Fitting a minibinder to a GNAT family N-acetyltransferase

The surface our binder covers lies on a GNAT family N-acetyltransferase and is built from strands, loops and parts of helices. Prolines, leucines and aromatic rings offer nonpolar footholds, with lysine, arginine and glutamate side chains scattered among them. Across it lies a helical minibinder of 77 residues.

Here is the target: MSQRGFEVRRTTEDDWAEVRALRLEMLTDTPLAYLETLEHAHRRSEAEWRAWAREGSSASSITVAAIADDGRWVGTMLSKVPVGSPGAFLYGVYVAPSHRGRAAGVTDALLDEIEAWAAGRGDTLSLEVHEHNARAIAAYRARGFTETGTTRPYPLDRTTRELEMRKHLTSPAR

And here is the starting binder: MTPYEKALEIVQKLAAGFSDEGMKKLREETLKMTDEEAENVLQEIHDVRQDAKKEGDADLAEAALRLIKLILGFRYR

Co-folded model of the target and the binder:
Amino acid sequence: MSQRGFEVRRTTEDDWAEVRALRLEMLTDTPLAYLETLEHAHRRSEAEWRAWAREGSSASSITVAAIADDGRWVGTMLSKVPVGSPGAFLYGVYVAPSHRGRAAGVTDALLDEIEAWAAGRGDTLSLEVHEHNARAIAAYRARGFTETGTTRPYPLDRTTRELEMRKHLTSPAR
Amino acid sequence: MTPYEKALEIVQKLAAGFSDEGMKKLREETLKMTDEEAENVLQEIHDVRQDAKKEGDADLAEAALRLIKLILGFRYR
């Protein structure tokens, strides 16, 4: 039993059903902001979900989950290093409504694990965030991310823009 | 057309600037793929990027990286 009421760990292949369930919850809970559709996620096969969960510990990909003491999955993040990229990219950020906010600590704990993984794979962790998502931008700034100055049209509404943010990672002690 | 030539064509279109219709079509096509199909496409785009870097075509290399990020975004963001 953890003192904060949850633990964070990387996923394994046997977690595939929970990975799927949390992804579908995410897409159901806030569907209008997502780039993936619920329909596409439903079409992913068991083999594809097993591969996603197995990639929770690969050299180029990580998926982490926050798991409450009662076994409920309450948050997830994933990161990938595209081949030839100088650093990692952050994707798939979701925290269940019951566990949102700095006092709950889920976001910070997930990001700590992602950043530790990413530090072994390059000097930076980057993300893209909608220009109007002031709360997320402030949260990332508090974690040491800064805007790079690069923006692009937001793919789902090209009258708005997404901002690139980046954190320079400290190499682990030698 | 080979898978590489298809990937190159899409990267060239992105470098030239997608319209709203082009971006919508890219998303629709990406979301019809299985994970295996998407990984194959991502590998072909990576190969286009590496060739662009060898040729000194910085704009095409950047467009290829942007396309990789778009496809990953449509599937994982």

The structures and binding effects we discuss may be plausible, but all are computed predictions rather than measurements. Each step makes one swap in the parent sequence, meaning the best binder so far.

We begin with L to D at position 72, in the binder's fourth helix, where leucine rests against the target's P82 and Y91. Predicted binding with this swap improves. The aspartate forms a salt bridge with target K80, as does the binder's E39, while some contacts shift elsewhere. A small polar residue probably suits the neighbourhood of this lysine better than leucine does. D72 joins the parent sequence.

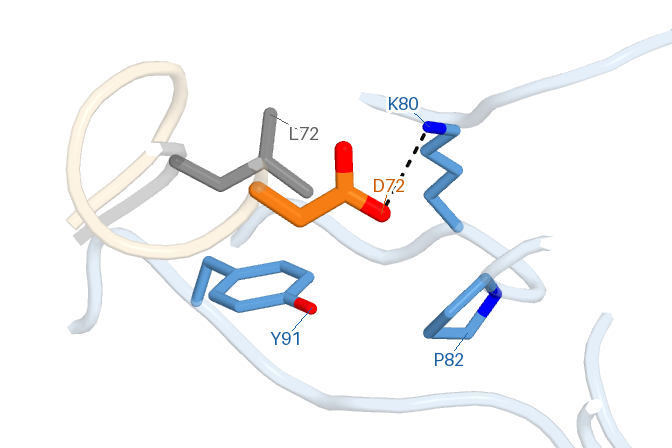
L to D at position 72, with the old side chain gray, the new one orange, and target K80, P82 and Y91 blue. Only one of the repeated predictions is pictured each time, with dashes for its possible hydrogen bonds; only those that persist from model to model count as bonds in the text.

Next comes R to L at position 27, in the second helix. The arginine hydrogen-bonds to the backbone of target L35 and leans on target L156. Introducing leucine is expected to lower binding. It still reaches L156, but its side chain cannot make the hydrogen bond, and nearby binder contacts with target P155 and R158 disappear. The arginine seems to anchor this stretch, and it stays.

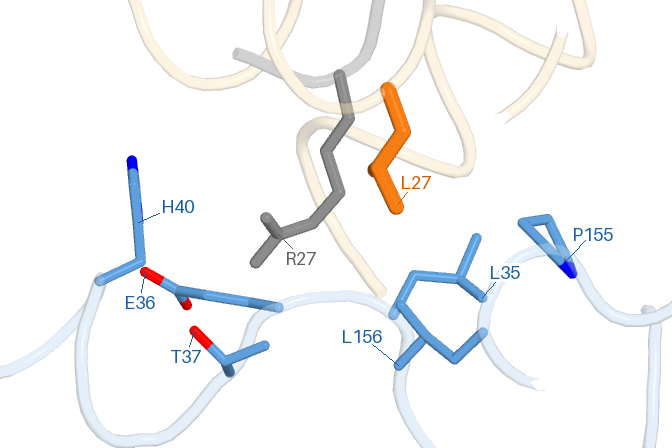
R to L at position 27, with target L35, P155 and L156.

Now take K to M at position 69, in the fourth helix, where lysine touches target F89 and pairs with target E164. This variant's computed binding is on par with that of the parent sequence. Methionine lies against target P82 and F89, so added nonpolar contact may offset the lost salt bridge. We keep K69.

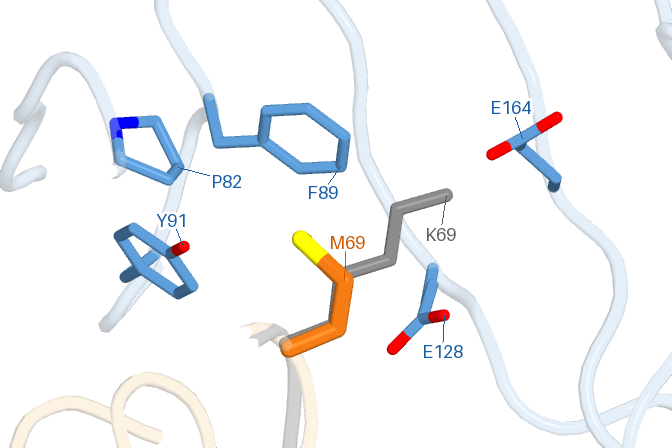
K to M at position 69, among target P82, F89, E128 and E164.

In the third helix we have H to N at position 46, where histidine meets target V83. Modelled binding with asparagine holds. It meets the same valine, suggesting that this contact does not require a ring. The parent sequence is unchanged.

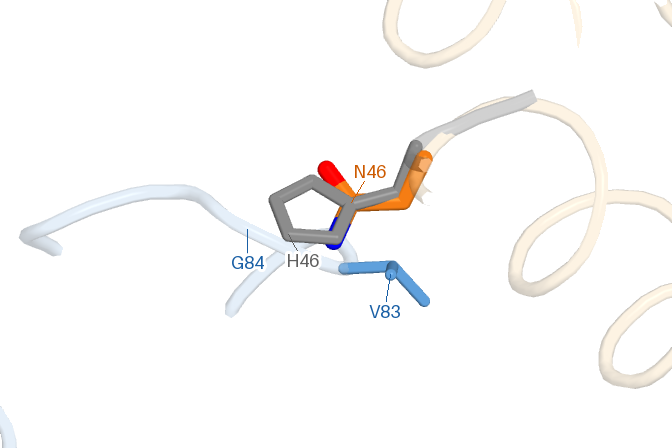
H to N at position 46, beside target V83 and G84.

Back in the fourth helix, consider R to K at position 66. The arginine lies against target R152, putting two positive charges close together. Introducing lysine is predicted to lower binding. It finds no lasting contact with the target, so it plausibly keeps the unwelcome charge while giving up the packing. The swap is dropped.

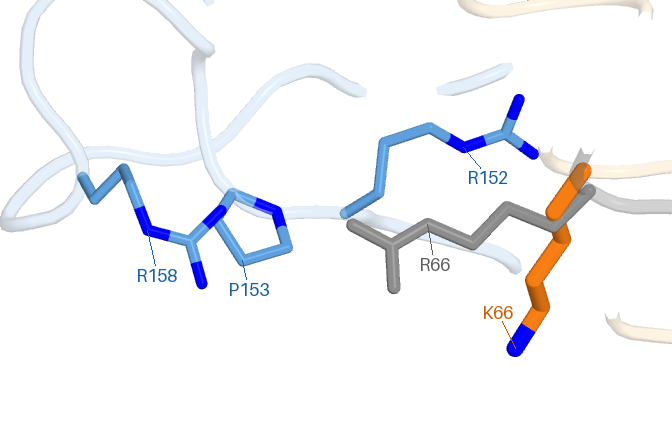
R to K at position 66, with target R152, P153 and R158.

Near the end of that helix comes R to N at position 75, where arginine sits close to another positive charge, target K80. Here the variant's predicted binding is weaker than that of the parent sequence. The like-charge pairing goes and a backbone hydrogen bond with target R44 appears, so the contacts do not explain the loss. R75 stays.

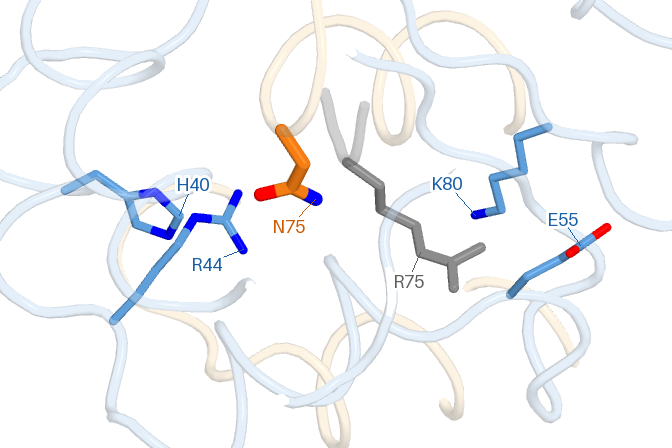
R to N at position 75, with target H40, R44, E55 and K80.

What about D to R at position 72, where the aspartate pairs with target K80? Computed binding with arginine worsens sharply. It lies along target K80 and Y91, setting positive against positive, and the binder's E39 loses its own bridge to K80. Repulsion is the likely cause, perhaps compounded by bulk. We keep D72.

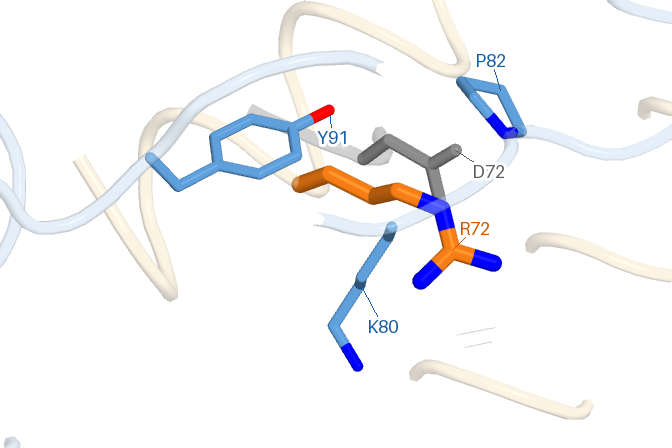
D to R at position 72, near target K80, P82 and Y91.

The next step is E to Q at position 62, a fourth-helix glutamate that forms a salt bridge with target R152. Introducing glutamine is expected to leave binding intact. It only grazes R152, which suggests the bridge adds little, as is common when water competes for surface charges. E62 remains.

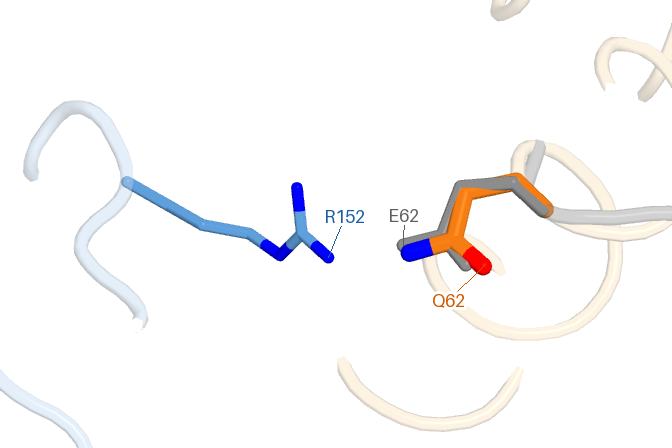
E to Q at position 62, beside target R152.

Now Y to F at position 76, at the tip of the fourth helix, where tyrosine nestles among target L78, K80 and Y91. The variant's modelled binding roughly matches that of the parent sequence. Phenylalanine keeps the same neighbours, so the hydroxyl appears dispensable. The swap is not carried forward.

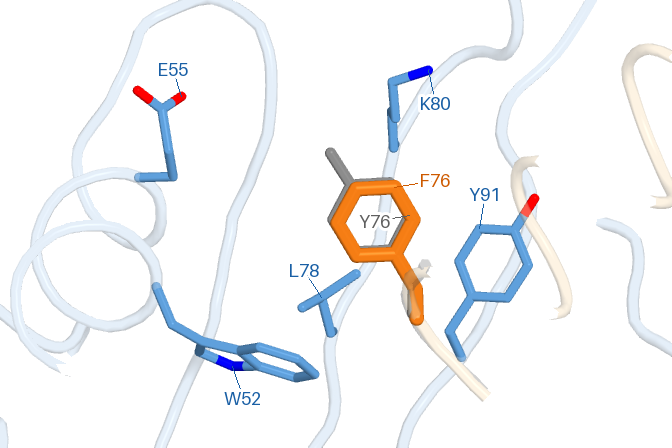
Y to F at position 76, among target W52, L78, K80 and Y91.

We turn to R to Y at position 66, replacing the arginine that presses against target R152. Predicted binding with tyrosine improves. It keeps contact with R152 and carries no charge. Relief from repulsion is a likely reason, and aromatic rings generally sit comfortably against the flat end of an arginine. Y66 joins D72 in the parent sequence.

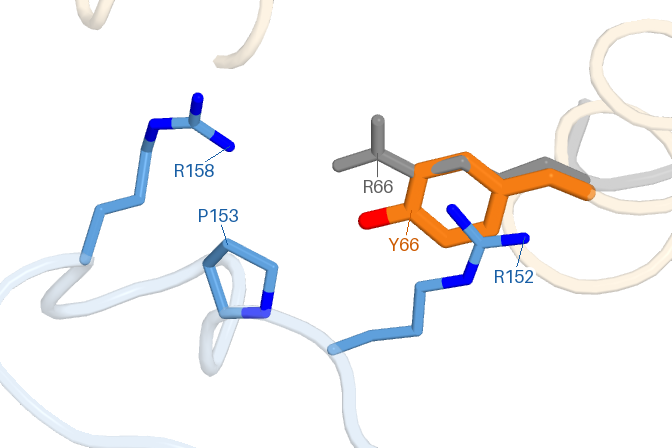
R to Y at position 66, with target R152, P153 and R158.

On that background comes D to N at position 72, again changing the partner of target K80. Introducing asparagine is predicted to leave binding about where it is. The salt bridge goes, and the side chain settles against target Y91. Taken with leucine and arginine, this suggests that being small and polar matters more here than being negative. D72 stays.

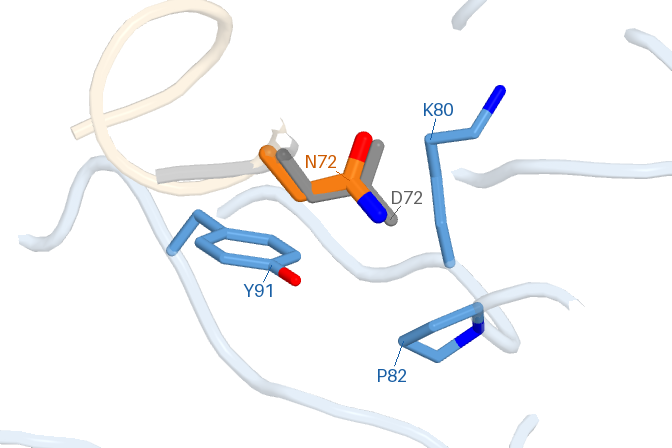
D to N at position 72, near target K80, P82 and Y91.

Next is L to W at position 65, a fourth-helix leucine with no consistent hold on the target. This variant's computed binding is stronger than that of the parent sequence. Tryptophan reaches target P82, S85 and F89. Meanwhile, binder R49 gains a hydrogen bond to the backbone of target G84, and binder K69 gains a salt bridge with target E128. The large ring probably covers a patch beyond leucine's reach and steadies its surroundings. W65 is carried forward.

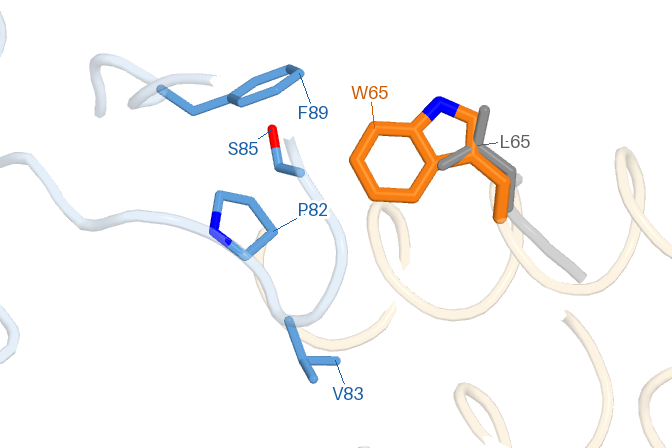
L to W at position 65, with target P82, V83, S85 and F89.

Then we have Y to H at position 76, where tyrosine still touches target L78, K80 and Y91. Modelled binding with histidine holds. The smaller ring keeps those contacts, which may be why it is tolerated, although binder L70 loses touch with target P155. We keep Y76.

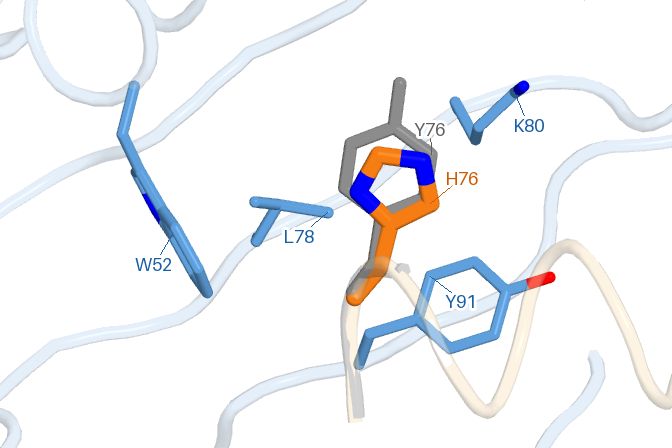
Y to H at position 76, among target W52, L78, K80 and Y91.

Consider Y to N at position 76, starting from those same tyrosine contacts. Introducing asparagine is expected to leave binding much the same. It touches target L78 and Y91 but not K80, and binder D72 loses its bridge to that lysine. Apparently neither the ring nor that bridge is essential. The parent sequence stands.

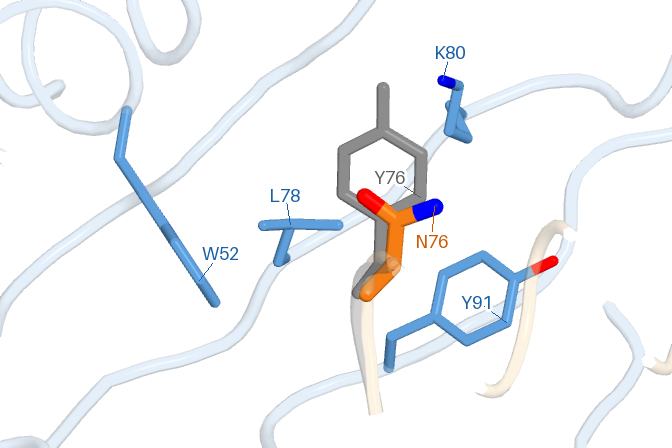
Y to N at position 76, among target W52, L78, K80 and Y91.

Now take Y to Q at position 66, where tyrosine rests on target R152. The variant's predicted binding is on par with that of the parent sequence. Glutamine hydrogen-bonds with R152, which also gains contact with binder L70 and loses its bridge to binder E62. Tyrosine and glutamine both engage R152 without a positive charge, and that seems to matter more than aromaticity. Y66 stays.

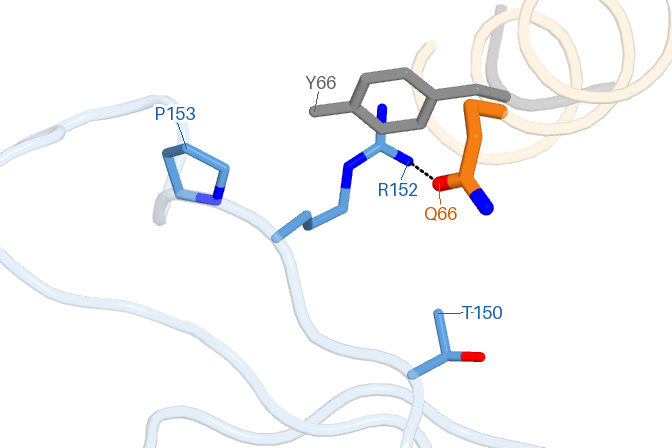
Y to Q at position 66, with target T150, R152 and P153.

The best design therefore carries L to W at position 65, R to Y at position 66 and L to D at position 72. Its predicted binding is far better than that of the starting binder, and its interface is modelled with confidence.

Here is its sequence: MTPYEKALEIVQKLAAGFSDEGMKKLREETLKMTDEEAENVLQEIHDVRQDAKKEGDADLAEAAWYLIKLIDGFRYR

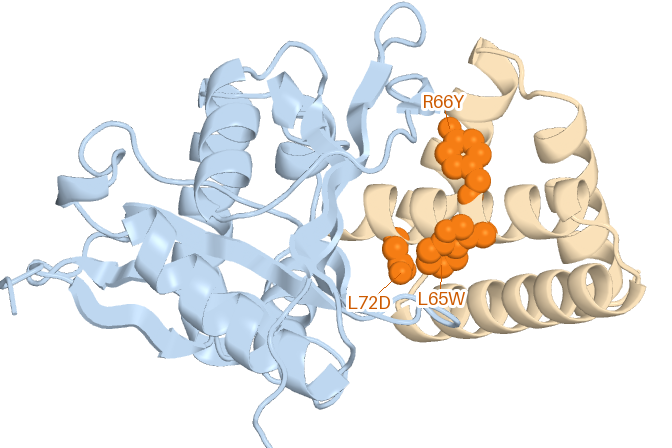
The whole final complex, with the target pale blue, the binder pale orange, and side chains that differ from the start as orange spheres.

So what does this target want? In the predictions, the binder's fourth helix carries much of the interface. They favor a large aromatic at position 65 against target P82 and F89, a neutral side chain at 66 that can engage target R152, and a small polar or acidic one at 72 near target K80. They also favor keeping arginine at 27, which reaches the target's backbone, and at 75, for reasons the contacts leave unclear. Binder F74 and R77 both lie against target L35, and R77 pairs with target E128 and E162, though no swap tests them.

Binder positions 46, 62, 69 and 76 tolerate the individual swaps tried. What the predictions discourage is positive charge at position 66 and, above all, arginine at position 72, facing the target's lysine.